Reshaping a nanobody against a fungal C2 domain protein

The starting design is a nanobody modelled against the strands of a C2 domain-containing protein from Conidiobolus coronatus. Every structure and binding effect described here is computed, not measured.

Target sequence: MTKILVDVIAARNLKGEDGLLGKNDPYLQLKVGNMLTGQKHKTKTHKNVGSQVDFGESFEFDVHENDDLKVRLYDDDTIMDDKIGEAKIPLRGLFEHGQLQSWFPLGEGSKCNGEVLLNIHT

Starting nanobody: QVQLVESGGGLVQAGGSLRLSCAASGSISSINWVGWYRQAPGKQREVVATSISGGTPYYADSVKGRFTISRDNDKNTVDLQMNNLKPEDTADYYCRAIKRLSSSTTDDYWGQGTQVTVSS

Predicted starting complex, target first:
């Protein structure tokens, strides 16, 4: 088990109901591990956000080299939260290079609903 | 406790340069994340540039190639060199430092801001 830090910096190009009239209330959920060691963190919800949000939060995880960091961006709804998008980030590159920093797409190709900027390091 | 004080703002002609400086008081050596943010009139505050320990600097697309963030550990400052300024860069500029307190909790420190006005 190795301790890592995930800095949740920002999200951009968020697809939603901006062109209609509504805005999203996004938060990011982060998960690592299995049922026994499962670790979950989430950011604060940011109210009434358009296509970009500034998070500014950092989370600690205990991980193994072959774990994935799973992130999901949700729109916080009074009745039921809607998933805006998700990414699965293999941690092997982190252990090879000491750091992963990128805009990670929340979806693939034309189904990408935005990007999240993460800095992941030991 | 960390206190942040910005300086270097002012009025500048389009195409000109300014250097913003963020002086930190208190213990900044353990702070992983420092950055510059800006808020233009009527707009949401946005990230301009960040310096994260162990990372490459991040820059917003609108400032890439023109702005450079740097740390000066001797002076305990975080600077933003702004070149080829445009009227669209007119905003209040804020320094931010983020200190991790626990596995899920961070302290968030903001400066009072410095005004940058770019005339055409």

Numbering is sequential along each chain, not by an antibody scheme. Of the nanobody's binding loops, CDR1 sits by target D7 and I9, CDR2 reaches target Q101, W103 and N119, and CDR3 runs along target D54 to E60.

What does G55K+T106S do? In CDR2, G55 only grazes target Q99, Q101 and N119, while T106 in CDR3 rests against target S58.

Result: Predicted binding is much stronger, and this mutant becomes the parent, the design carried forward. K55 lies against target Q99 and H121 and hydrogen-bonds to T122 and the G98 backbone. S106 bonds to the target's S58 backbone. Either substitution could supply the gain.

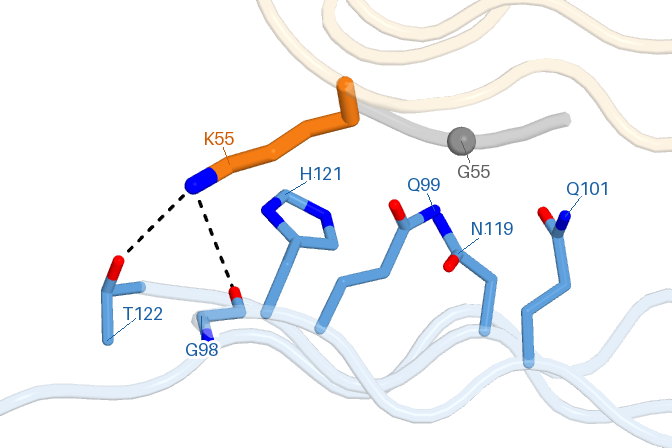
G55K near target G98, Q99, H121 and T122, with the old side chain gray, the new one orange and target residues blue. Dashes in these pictures mark polar contacts in a single prediction; only those that persist from model to model count as bonds in the text.

How does I52L+I98L fare? I52 in CDR2 touches target N119 and H121, and I98 in CDR3 covers target G56.

Result: The predicted effect is strongly negative. L98 still meets target G56, but L52 keeps only H121, which binder K55 no longer touches. Side-chain branching may matter at one or both sites.

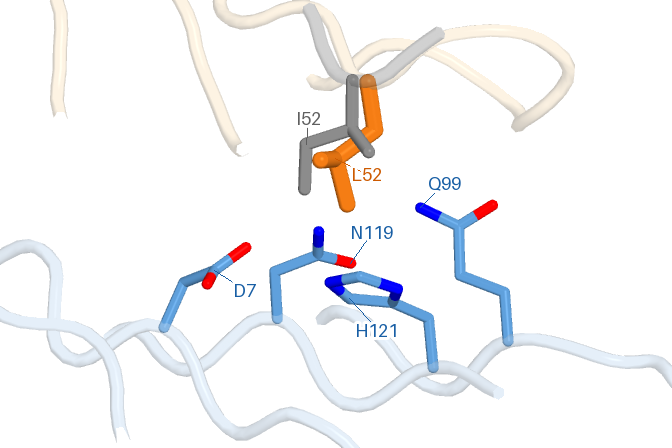
I52L beside target N119 and H121.

What happens with Y58R? This CDR2 tyrosine lies against target Q101, W103 and L117 and hydrogen-bonds to W103.

Result: The mutant is far less likely to bind, by the model. Arginine touches target Q101 and bonds to its backbone but leaves W103 and L117, a nonpolar patch that probably prefers a ring.

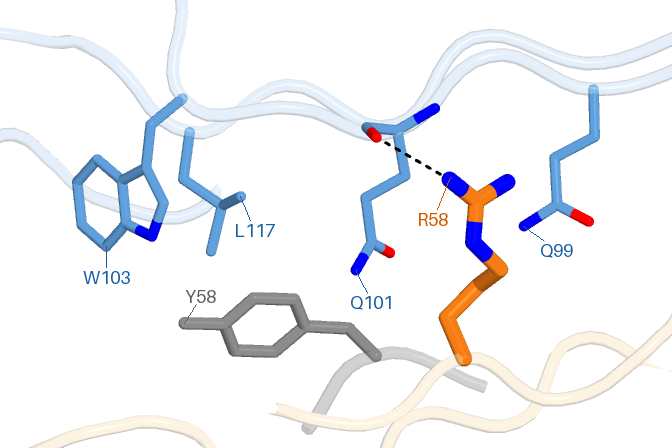
Y58R beside target Q101, W103 and L117.

What about N32K, at a CDR1 asparagine that hydrogen-bonds to target D7?

Result: Predicted binding is much weaker, and the complex cannot be modelled reliably. Although its charge complements aspartate, lysine may be too long here.

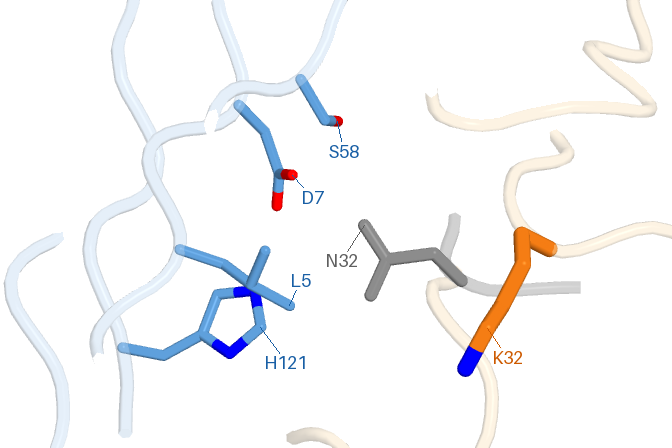
N32K near target D7 and S58.

What follows from S106R, where the CDR3 serine bonds to the target's S58 backbone?

Result: The substitution is computed to be highly unfavorable. No dependable placement emerges, perhaps because arginine lacks room so near the target strand.

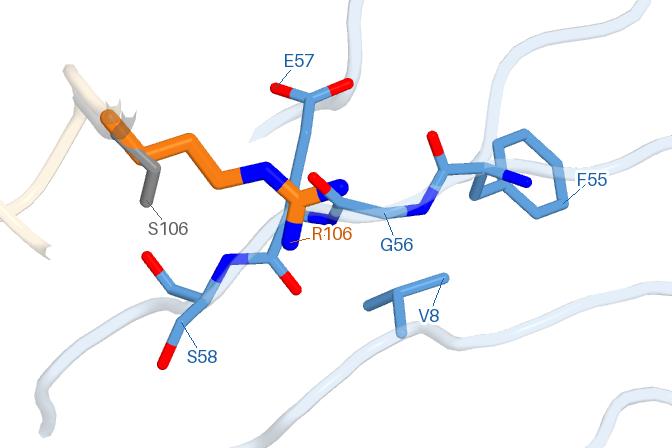
S106R laid onto the parent's pose, near target G56, E57 and S58.

How does S103L+S104E change things? In CDR3, S103 shares a backbone-to-backbone hydrogen bond with target E60, and S104 touches target F59.

Result: This pair is predicted to bind far more weakly. Its structure is too uncertain to interpret, so the loss cannot be assigned to either substitution.

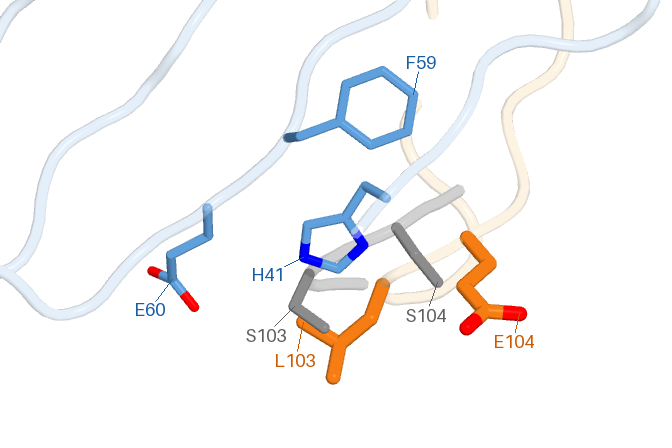
S103L+S104E near target H41, F59 and E60.

And S103L alone, at the serine whose backbone pairs with target E60?

Result: The predicted effect is again strongly negative, so leucine suffices for a large loss. It keeps the backbone bond and leans on target E60, but elsewhere contacts shift, and binder P57 and R96 lose bonds to target Q101 and F55. The bulk may nudge the whole nanobody.

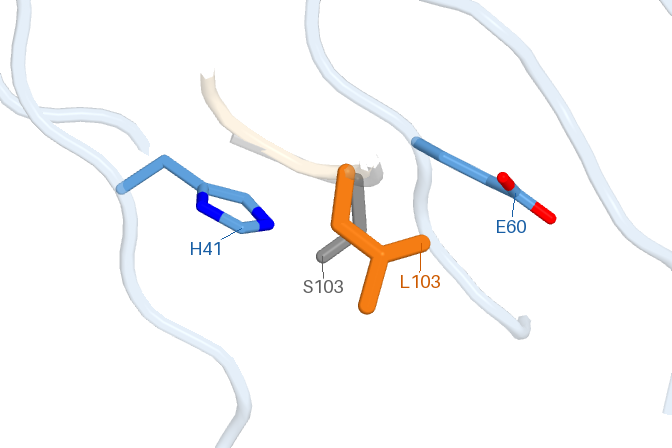
S103L beside target H41 and E60.

What comes of N32F+I98N? Binder N32 bonds to target D7, and binder I98 rests on target G56.

Result: By the model, binding is much less likely. F32 finds no lasting contact, while N98 bonds to the target's G56 backbone. Losing a polar partner for target D7, nonpolar cover for G56, or both could be responsible.

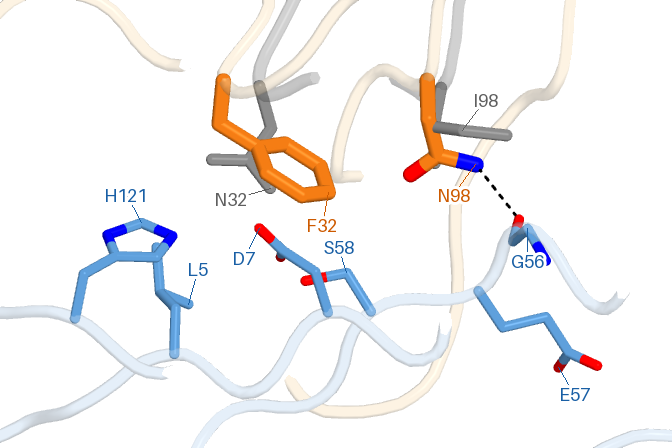
N32F+I98N near target D7, G56 and S58.

What does Y58W do to the tyrosine's site against target Q101, W103 and L117?

Result: Predicted binding is weaker. Tryptophan touches the same residues but lacks the hydrogen bond to target W103. The loss is milder than with arginine, suggesting that tyrosine's ring and hydroxyl both contribute.

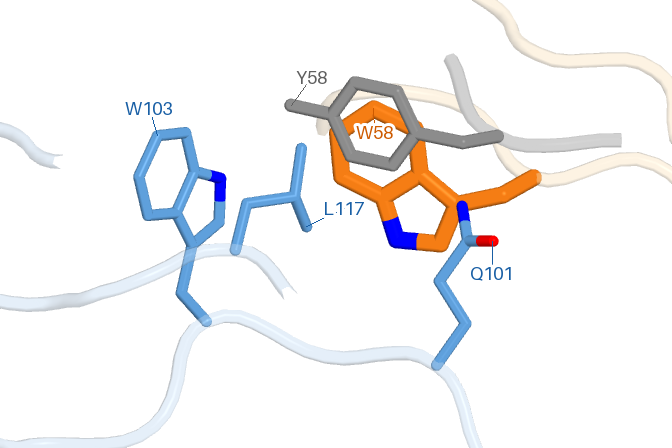
Y58W beside target Q101, W103 and L117.

How does R100N fare? This CDR3 arginine stretches over target L5 and S58 and forms a salt bridge with E60.

Result: The change is computed to be very unfavorable, and no trustworthy arrangement is found. Short, neutral asparagine presumably replaces neither the reach nor the charge.

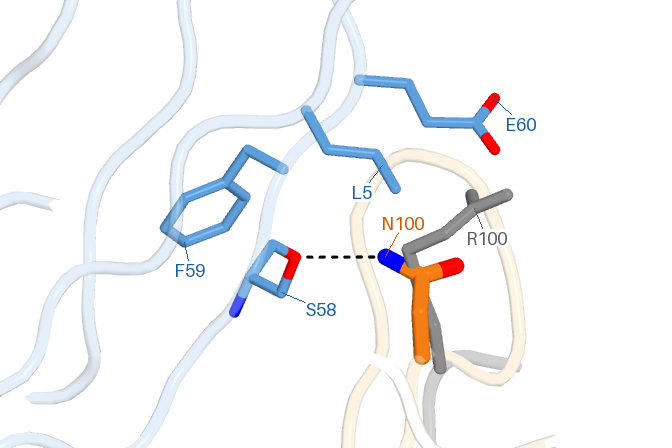
R100N near target L5, S58 and E60.

What about R100Y, at that same arginine by target L5, S58 and E60?

Result: The mutant is predicted to bind much more weakly. Tyrosine still covers target L5 and S58 and adds a hydrogen bond to D7, but the salt bridge is gone, which points to charge as important.

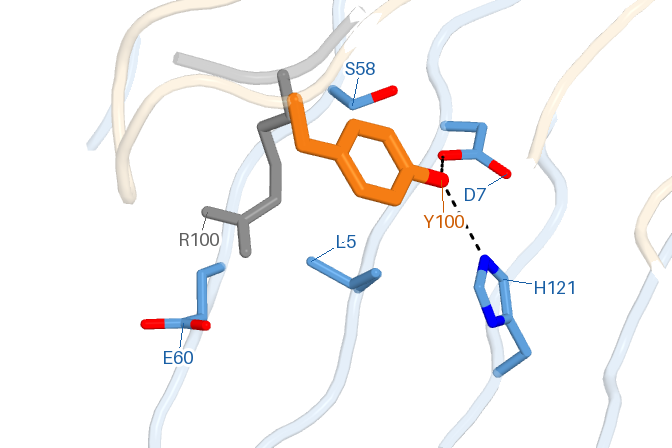
R100Y near target L5, D7, S58 and E60.

Where does Y58L+I98A lead? Binder Y58 sits against target Q101, W103 and L117, and binder I98 against target G56.

Result: Predicted binding is far weaker, with a complex too uncertain to show why. Both side chains shrink, so either site may lose packing.

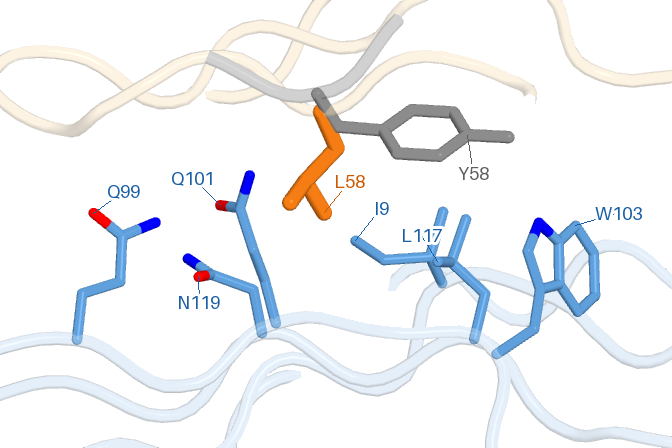
Y58L near target Q101, W103 and L117.

What happens with N32S, at the asparagine bonded to target D7?

Result: The predicted effect is positive, and this mutant becomes the parent. S32 hydrogen-bonds to both target D7 and S58, so a small polar group seems to fit. The backbone of binder S103 gains a bond to target H41, though framework R45 loses a salt bridge with target D54.

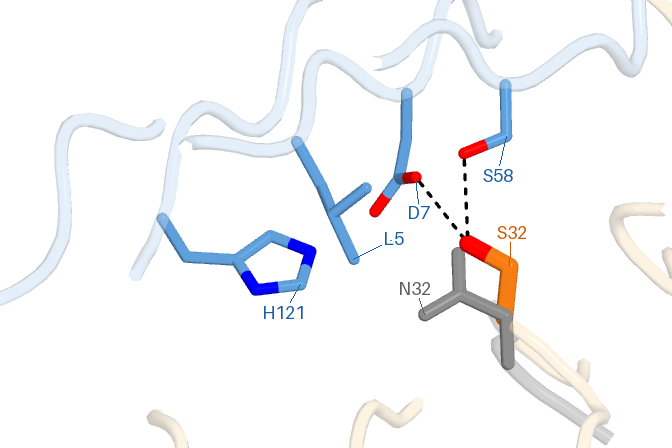
N32S near target D7 and S58.

What does K55R+T56R bring? In CDR2, K55 contacts target G98, Q99 and H121, and the T56 backbone bonds to target Q99 and Q101.

Result: Binding is less likely, by the model. R55 keeps target H121 and forms a salt bridge with D7, but the loop's bonds to G98 and Q99 disappear. The new charge pair apparently fails to compensate, though neither substitution is tested alone.

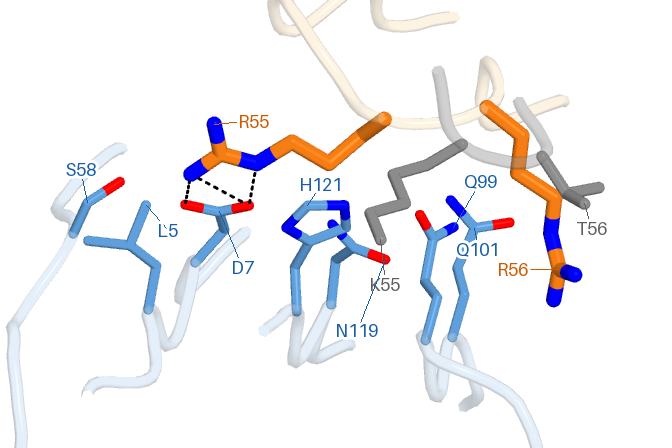
K55R+T56R near target D7, Q99, Q101 and H121.

How does I98V fare, at the isoleucine covering target G56?

Result: Predicted binding is essentially unchanged, and the parent stays. Valine touches target G56 and E57, so a smaller branched, nonpolar side chain seems adequate.

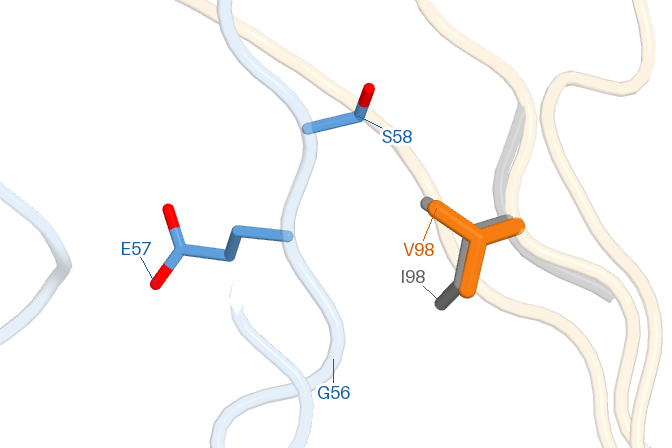
I98V beside target G56, E57 and S58.

And I98S, at the same contact with target G56?

Result: This substitution is computed to be unfavorable. Serine bonds to the target's G56 backbone, while binder R96 loses its salt bridge with target D54. Nonpolar packing probably suits the flat glycine surface better.

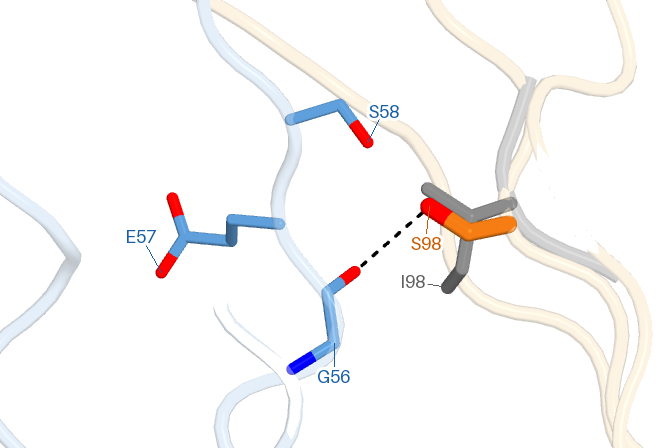
I98S beside target G56, E57 and S58.

What follows from S103G, where the serine's backbone bonds to target H41 and E60?

Result: The mutant is predicted to bind more weakly. G103 holds no stable contact. The lost bonds come from the binder's backbone, so glycine's flexibility may be loosening the loop.

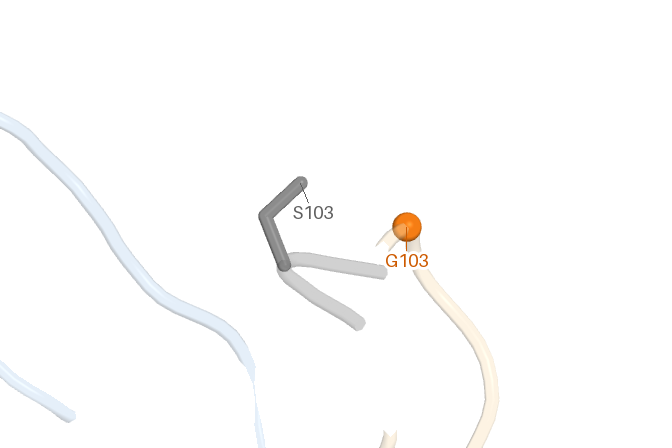
S103G, with the parent laid onto the mutant's pose.

What does D108S do, at a CDR3 aspartate with no lasting target contact?

Result: The mutant is predicted to bind more tightly and becomes the parent. S108 only brushes target G56, which hardly explains the gain. Elsewhere, binder W33 and K55 gain hydrogen bonds to target D7 and T122, while framework Y37 leaves target D54. Removing a negative charge may ease repulsion from this acidic face.

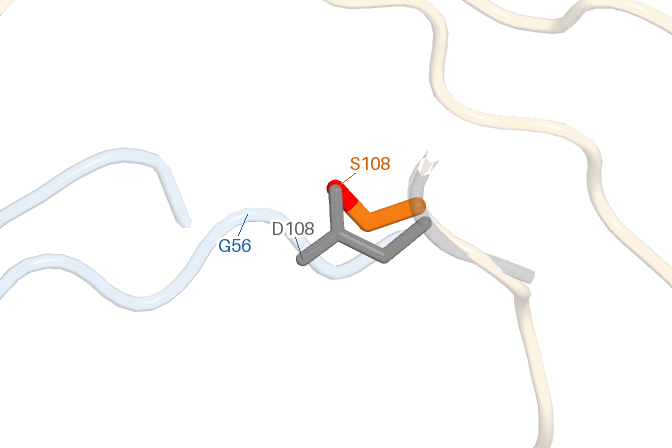
D108S near target G56.

The best design overall carries N32S+G55K+T106S+D108S. It is predicted to bind far more tightly than the start, with a confidently modelled interface.

Final nanobody: QVQLVESGGGLVQAGGSLRLSCAASGSISSISWVGWYRQAPGKQREVVATSISGKTPYYADSVKGRFTISRDNDKNTVDLQMNNLKPEDTADYYCRAIKRLSSSTSDSYWGQGTQVTVSS

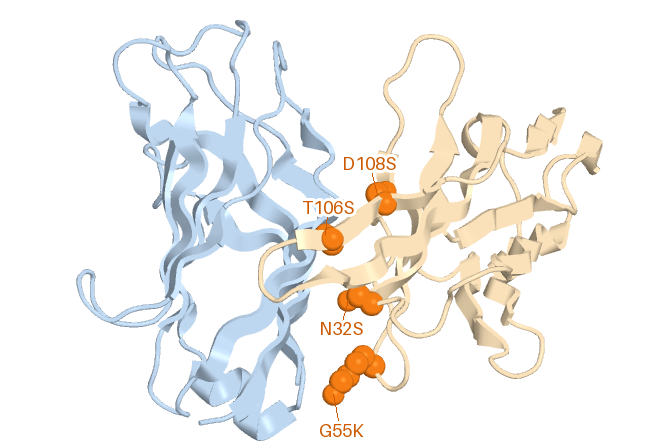
The final complex, with the target pale blue, the nanobody pale orange and the substituted side chains as orange spheres.

Along the target's acidic stretch, the predictions favor keeping binder R100 opposite target E60; binder R96, never varied, pairs with target D54. They favor isoleucine or valine at binder position 98 over target G56, small serines at binder positions 32, 103 and 106 close to the target strand, and neutral serine over aspartate at 108. In CDR2, they favor Y58, whose ring and hydroxyl engage the patch around target W103 and L117. Designs with binder I52 and K55 by target H121 also do best in the model, though those positions change only alongside others.

The predictions argue against bulk at binder positions 32, 103 and 106, glycine at 103, a polar side chain at 98, and replacing Y58 or R100. A new hydrogen bond or salt bridge often fails to improve predicted binding when it costs existing contacts.